The target was a fimbrial protein from Enterobacter.

Target sequence: MIIITPLFSFFASASSSHHLTGGDIHFYGSVVNAPCAIEAQSLHQSVMMDQVRAADFPSRGSWAAPKTFWIKLDNCSNTLFQFASVAFTGSIDANDPQVYKAGFGADSAKGMGIGIFDDKGNLIIPDSVPFSLYPVLDRKSVLYFTAKYRSVSENVVAGDASAAVNFSVIYQ

Starting nanobody, numbered sequentially along the chain: EVQLVESGGGLVQAGGSLRLSCAASGSTSSTLSMGWYRQAPGKQRVVVASINKAGVIKYSNSVKGRFTISRDNAKNTVYLQMNSLKPEDTAVYYCWLFRSLPLYYWGQGTQVTVSS

Predicted structure:
Amino acid sequence: MIIITPLFSFFASASSSHHLTGGDIHFYGSVVNAPCAIEAQSLHQSVMMDQVRAADFPSRGSWAAPKTFWIKLDNCSNTLFQFASVAFTGSIDANDPQVYKAGFGADSAKGMGIGIFDDKGNLIIPDSVPFSLYPVLDRKSVLYFTAKYRSVSENVVAGDASAAVNFSVIYQ
Amino acid sequence: EVQLVESGGGLVQAGGSLRLSCAASGSTSSTLSMGWYRQAPGKQRVVVASINKAGVIKYSNSVKGRFTISRDNAKNTVYLQMNSLKPEDTAVYYCWLFRSLPLYYWGQGTQVTVSS
Repeated sequence: MIIITPLFSFFASASSSHHLTGGDIHFYGSVVNAPCAIEAQSLHQSVMMDQVRAADFPSRGSWAAPKTFWIKLDNCSNTLFQFASVAFTGSIDANDPQVYKAGFGADSAKGMGIGIFDDKGNLIIPDSVPFSLYPVLDRKSVLYFTAKYRSVSENVVAGDASAAVNFSVIYQ
Repeated sequence: EVQLVESGGGLVQAGGSLRLSCAASGSTSSTLSMGWYRQAPGKQRVVVASINKAGVIKYSNSVKGRFTISRDNAKNTVYLQMNSLKPEDTAVYYCWLFRSLPLYYWGQGTQVTVSS
């Protein structure tokens, strides 16, 4: 009863004789002297702003809808660097250079921008090194910020109001 | 590569004035802001004045009303006019330049000494 039988094997064996192809893996990086690593969730975070009404802006320059967010620093060593500051950069509002442009496209909100405040309530000017310092704690540090909407015109028009902002951590 | 050269420091009596200059050279086309920080003996560096690409100026509370930052874009030079100087303004003053990622730069510093 030996017919048991090699019939099952031939399907599998035929494809294994082909030559395999390979590819390249490229590694890109640098060695830097940084006291901390930025936590992965902070590298590309999204901050959901609270909904805001045009009536929440009684005059040009009014602030509304405060939303706390943070940047976490991991694997910190505070022997050489005891403080950090965070510079923010992005598309600046055309009418108010103290805030980021909010809303892109035809259906976006008009007449508002987004400003970022440090943990002491100071406005962080876009594209600038800020004056305030955060202490760097050993191992982990959490840097708190507040985002707010600001009216930049007399007439605020409802719509989507998002901004994209980059950050850089500066140690000292 | 960016190089910054500060000048204009020196010894001055309290109530006097000095004007610092900082000339930037090299790859400056992507500059976002420039400014000044100072470091007094035994203290950490603190930013005292900044001016960004859009012309927004900010001062620390300790120098507001006494110091004026200005910029000459044609010369890639930033100035710090320091009036009503006090002994607590004694420090090494450094120019800094912040450019689009990844780096910022600072110079060698210029000593300012205010005698009482």

All structures and binding changes described here were predicted by computation, and none was observed in an experiment.

The edits K58→R and F98→W were predicted to make the binder less sticky toward the target than its parent, the best design so far. In CDR2, arginine kept the lysine's hydrogen bond to the backbone of target L123 and its contact with F131, and added I125. In CDR3, tryptophan gained target S128 and S168 but lost T89 and V129. The larger ring may have fitted less well, although the two edits could not be judged separately. The starting design remained the parent.

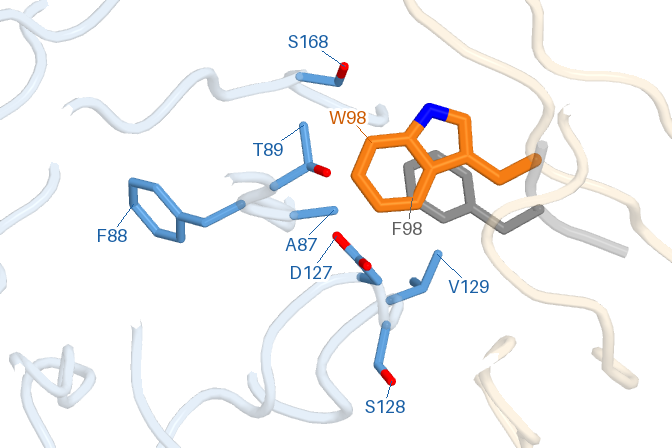
F98→W beside target A87, T89, D127, S128, V129 and S168, with the old side chain in gray, the new one in orange and target residues in blue. Each close-up shows one of several predicted models, with close polar atoms joined by dashes; a bond that most other predictions lack is treated as absent in the text.

Following S50→K and Y59→L, predicted binding was greatly reduced, and the mutant was dropped. In the parent, S50 rested against target F131, which Y59 only grazed. The mutant could not be placed reliably on the target, so its contacts were unknown. A long, charged lysine may have been hard to accommodate where a serine had met an aromatic ring.

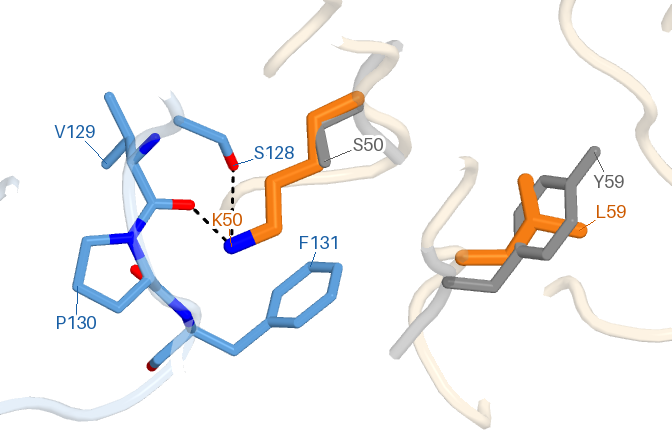
S50→K and Y59→L near target S128, V129, P130 and F131.

The mutant carrying L32→R and F98→K behaved in the prediction as a severely compromised binder and was discarded. L32, in CDR1, had lain against target D127, while F98 covered A87, T89, D127 and V129. Two positive charges near an aspartate might have seemed complementary, but no dependable binding arrangement emerged. The nonpolar surface given up probably mattered more than any charge attraction.

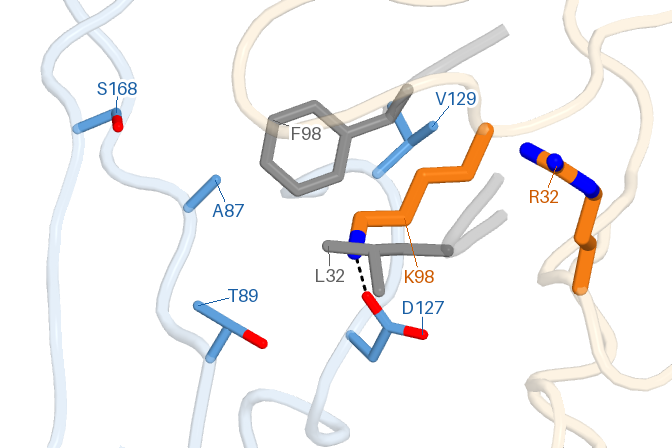
F98→K and L32→R near target A87, T89, D127 and V129.

Following S30→G and A54→R, the modelled complex showed improved binding, and this mutant became the parent. Position 30 had no lasting contact with the target in either form. A54 had only brushed target P97, whereas arginine lay against I92 and P97 and hydrogen-bonded to the backbone of D93 and A94. Arginine suits such a loop because its hydrocarbon stem can meet nonpolar residues while its tip donates to carbonyl oxygens. This was a plausible source of the gain, though an indirect effect of the glycine could not be excluded.

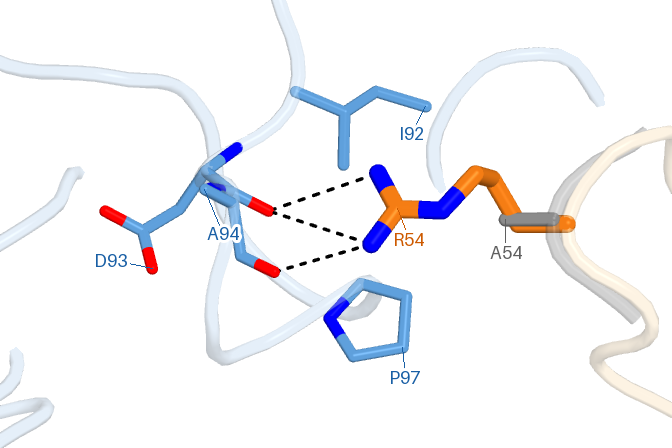
A54→R beside target I92, D93, A94 and P97.

For L32→N with K58→L, the computed verdict was a greatly impaired binder, and the parent stood. L32 had touched target T89 and D127, and K58 had joined a hydrogen bond to the L123 backbone with contact to F131. The mutant's position on the target was uncertain. Leucine has no side-chain donor to replace the lysine's, and asparagine offers less nonpolar surface than leucine, so either edit could have contributed.

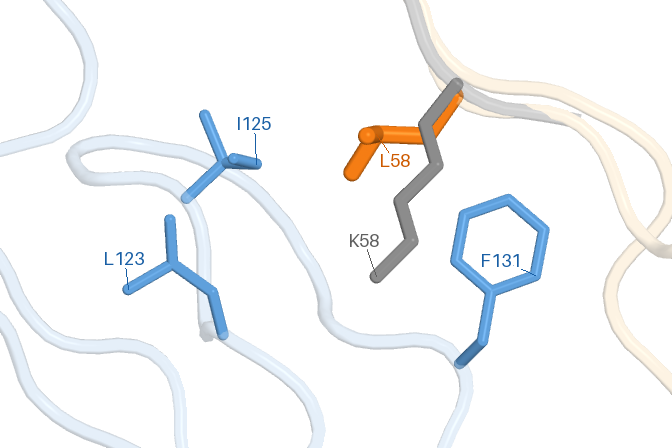
K58→L laid onto the parent's pose, near target L123, I125 and F131.

The edits L101→K and Y104→L rendered the binder far stickier toward the target in the model, and both were carried forward. Neither residue at 101 made a steady contact, and L104 met the same target residues as the tyrosine had, V129 and I170. The contacts therefore did not explain the large gain. Leucine may have fitted this aliphatic patch better, or lysine may have suited an exposed place on CDR3.

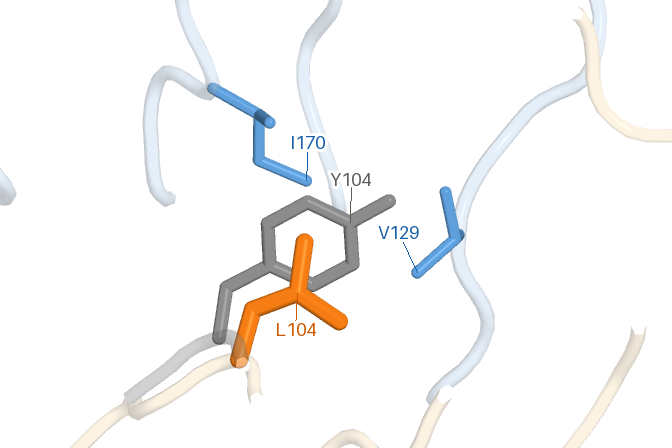
Y104→L beside target V129 and I170.

Following N52→D and F98→P, computed binding fell steeply, and the edits were not kept. N52 had hydrogen-bonded to the backbone of target P126, and F98 had spanned A87, T89 and D127 through V129. No trustworthy complex was obtained. Aspartate normally cannot donate to a backbone carbonyl and would bring negative charge near target D127, while proline removes the aromatic ring and constrains the CDR3 backbone.

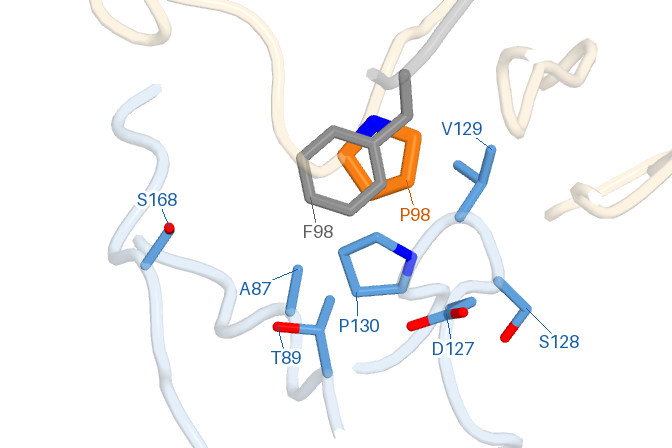
F98→P near target A87, T89, D127, S128 and V129.

The mutant with S33→E and K58→G was predicted to be a much poorer binder, leaving the parent in place. Glutamate exchanged the serine's hydrogen bond to the target D127 backbone for bonds to S128 and the V129 backbone. Glycine gave up the bond to target L123 and scarcely reached F131. Elsewhere, binder N52 gained a bond to target S128, but S50, R54 and F98 each lost a contact. The new hydrogen bonds apparently could not make up for these wider losses.

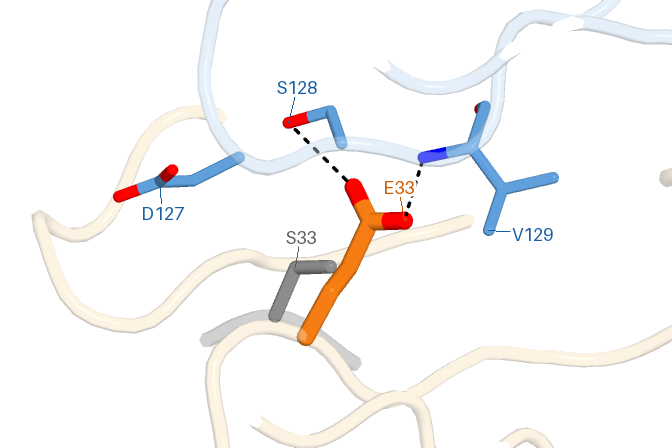
S33→E beside target D127, S128 and V129.

Following L32→W and N52→T, the complex showed better predicted binding, and the mutant took over as parent. Tryptophan lay against both target T89 and D127, where leucine in the current parent had met only D127. Threonine lost the asparagine's bond to the P126 backbone and only skimmed target I125, P126 and S128, while binder R54 and P102 lost touch with target I92 and S168, respectively. The broader ring might have paid for these losses, but its share was not isolated. The bond from position 52 was evidently dispensable in this setting.

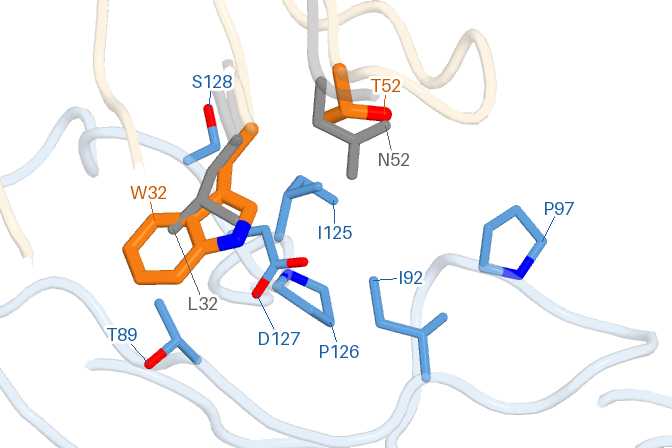
N52→T and L32→W near target T89, I125, P126, D127 and S128.

For S33→T with K58→Y, the model's verdict was a strongly impaired binder, and neither edit was retained. Threonine preserved the serine's contacts with target D127 and S128, but neighbouring binder W32 came away from T89 and D127. Tyrosine still met target I125 and F131 but made no bond to the L123 backbone, and binder S50 lost F131. Both the missing bond and crowding by the threonine's extra methyl group were possible causes.

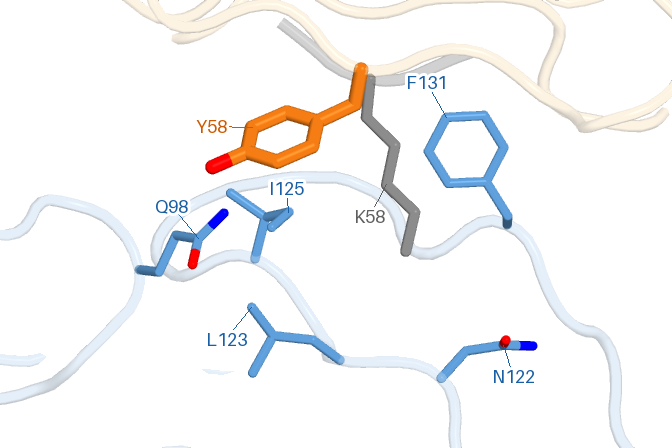
K58→Y beside target N122, L123, I125 and F131.

The edits K58→W and P102→S were expected from the calculation to leave the binder less sticky, and the parent was unchanged. Tryptophan kept target F131 but lost I125 and the bond to L123, while contact with F131 passed from binder S50 to V46. Serine formed a hydrogen bond to target S168, which proline had hardly reached. As with tyrosine, an aromatic ring at 58 seemed an incomplete substitute for a flexible chain ending in a donor.

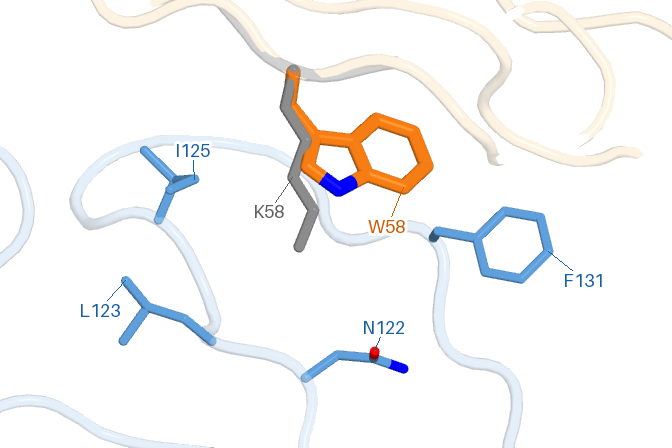
K58→W beside target N122, L123, I125 and F131.

Following S33→Q and L104→G, binding to the target was much reduced in the prediction, and the mutant was set aside. Its placement was too uncertain for contacts to be read. Glycine removed the side chain that had covered target V129 and I170, and glutamine put a longer one where serine had fitted closely against D127 and S128. Either the gap or the added bulk could have unsettled the interface.

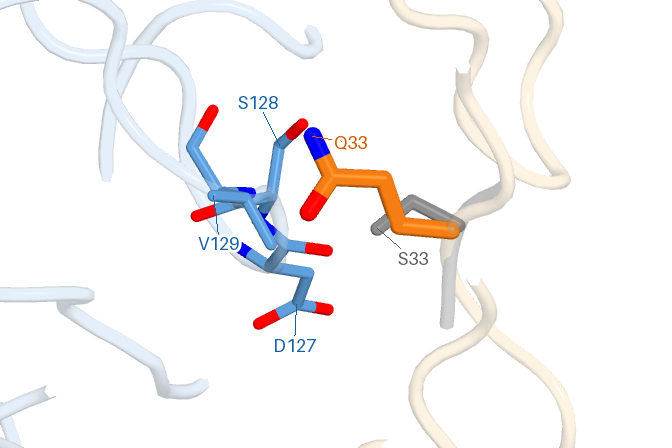
S33→Q laid onto the parent's pose, near target D127, S128 and V129.

The mutant bearing S33→N and R54→I behaved as a far weaker binder in the model and was not kept. Asparagine bonded to the backbone of target P126 as well as D127, but lost S128. Binder W32 again left target T89 and D127, and V56 left I125. Isoleucine retained target P97 but could not make the arginine's bonds to D93 and A94. The repeated loss of W32's contacts suggested that enlarging position 33 disturbed its neighbour, even when hydrogen bonding was preserved.

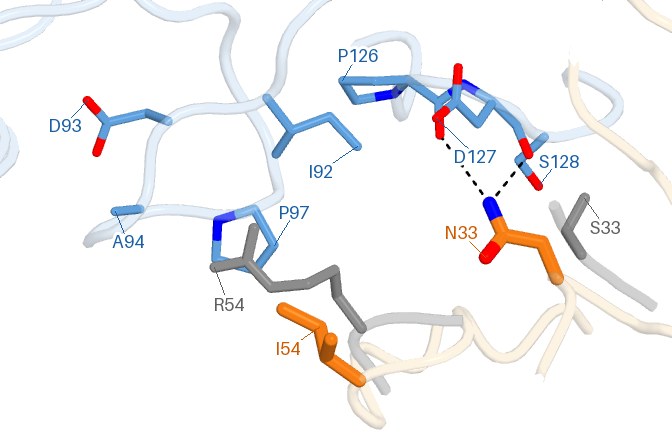
S33→N and R54→I near target D93, A94, P97, P126, D127 and S128.

Following W32→L and R54→A, the complex showed essentially unchanged predicted binding, so the parent kept W32 and R54. Both edits restored starting residues. Leucine held target D127 but lost T89, and alanine held P97 without the bonds to D93 and A94. This tempered the earlier readings: the extra contacts of tryptophan and arginine were not jointly required here, and their partner edits, S30→G and N52→T, may have mattered more than the contacts implied.

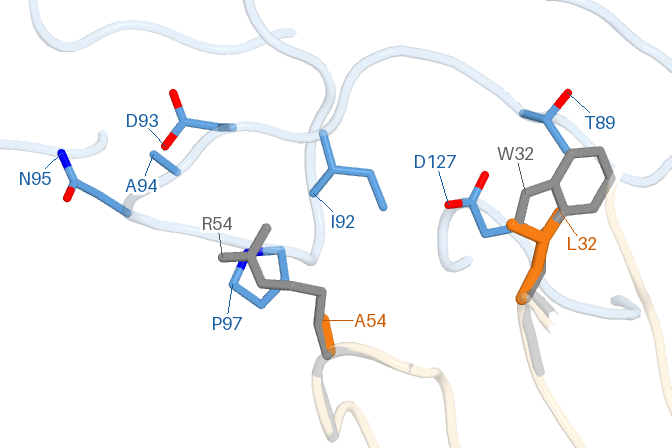
R54→A and W32→L near target T89, D93, A94, P97 and D127.

For W96→R with F98→N, the predicted verdict was a severely impaired binder, and the parent was retained. Arginine made no persistent contact where tryptophan had covered target V129. Asparagine replaced the phenylalanine's broad contact with hydrogen bonds to the backbone of target D127 and S128. Binder S33, V47 and S50 found new contacts, but R54 lost target A94 and P97, and K58 lost L123. Polar groups appeared unable to replace the aromatic pair around target V129.

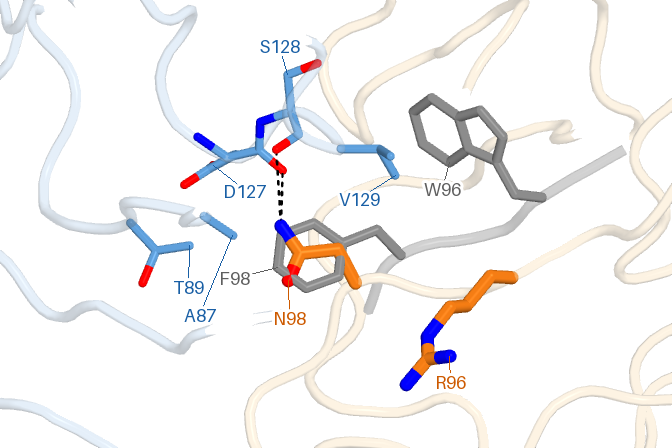
F98→N and W96→R near target A87, T89, D127, S128 and V129.

The edits T52→F and Y59→I were predicted to make the binder far less sticky, and both were discarded. In the parent, T52 only lightly met target I125, P126 and S128, as Y59 did F131. The mutant had no well-defined position on the target. Light contact need not mean spare room, and phenylalanine may have crowded the target loop. The loss of Y59 could also have affected the nanobody's own structure.

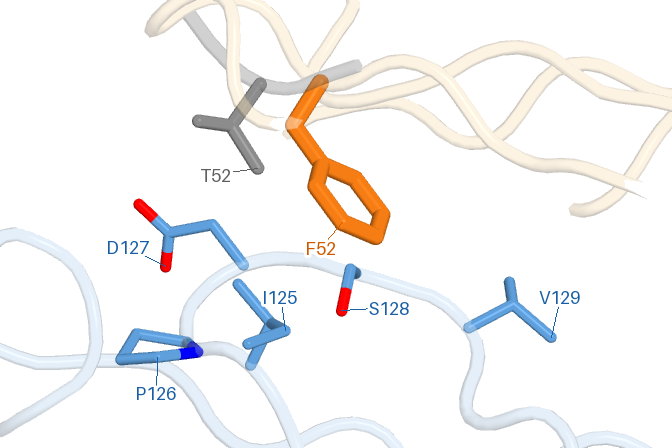
T52→F near target I125, P126, D127, S128 and V129.

Following V56→M and W96→Y, modelled binding was reduced, and the parent stayed. Methionine kept the valine's contacts with target P97 and I125 and extended to Q98. Tyrosine still met target V129, but binder framework residue Y37 no longer did. The smaller ring may have loosened the cluster around V129, or the flexible methionine may have fitted less snugly than valine.

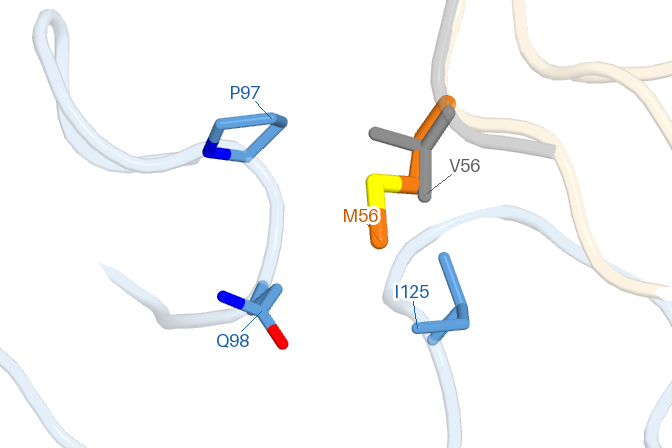
V56→M beside target P97, Q98 and I125.

The mutant combining Y59→L and F98→W behaved as a heavily compromised binder in the calculation and was not adopted. Leucine, like tyrosine, only grazed target F131. Tryptophan reached target S168 but lost T89 and D127, while binder Y37 and L104 both lost V129. Both mutants containing W98 had thus traded T89 for S168, suggesting that the larger ring sat differently from phenylalanine. Every replacement of Y59 had also accompanied a large decline, so its part remained open.

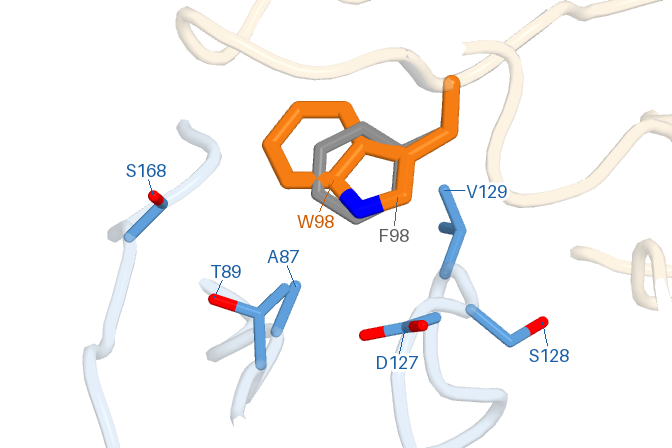
F98→W beside target A87, T89, D127, S128, V129 and S168.

The best design overall carried S30→G, L32→W, N52→T, A54→R, L101→K and Y104→L. It was predicted to bind far better than the starting nanobody, with a confidently modelled interface.

Final sequence: EVQLVESGGGLVQAGGSLRLSCAASGSTSGTWSMGWYRQAPGKQRVVVASITKRGVIKYSNSVKGRFTISRDNAKNTVYLQMNSLKPEDTAVYYCWLFRSKPLLYWGQGTQVTVSS

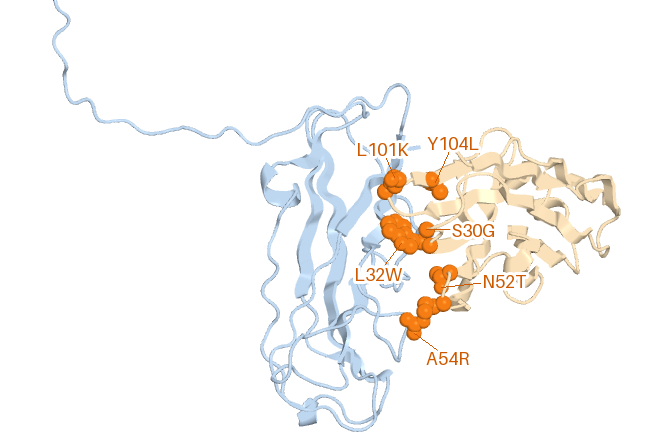
The whole final complex, with the target in pale blue, the binder in pale orange and the side chains that differ from the start as orange spheres.

The predictions favored a binder that enclosed the target loop from L123 to F131 and extended onto the adjoining strands. Binder Y37, W96, F98 and L104 formed a largely nonpolar cluster around target V129, with F98 also reaching A87 and T89, and L104 reaching I170. A small serine at 33 bonded to the target D127 backbone, and lysine at 58 bonded to the L123 backbone while lying against I125 and F131. Binder V47, S50 and S60 also met target F131, and V56 bridged P97 and I125. Framework Q44 and R45 engaged target Q172, with Q44 also touching F83, but neither was varied.

Leucine at 104 together with lysine at 101 gave the largest predicted step forward. There was latitude at 32, for leucine or tryptophan, and at 54, for alanine or arginine, while threonine served at 52. The predictions disfavored mutants that enlarged S33 or S50, replaced K58, Y59, W96 or F98, put polar residues at 32, put aspartate or phenylalanine at 52, or removed the side chain at 104. Because edits always came in pairs, these preferences were inferences about each position. Across the series, preserving the fit around target V129 and F131 appeared to count for more than adding hydrogen bonds.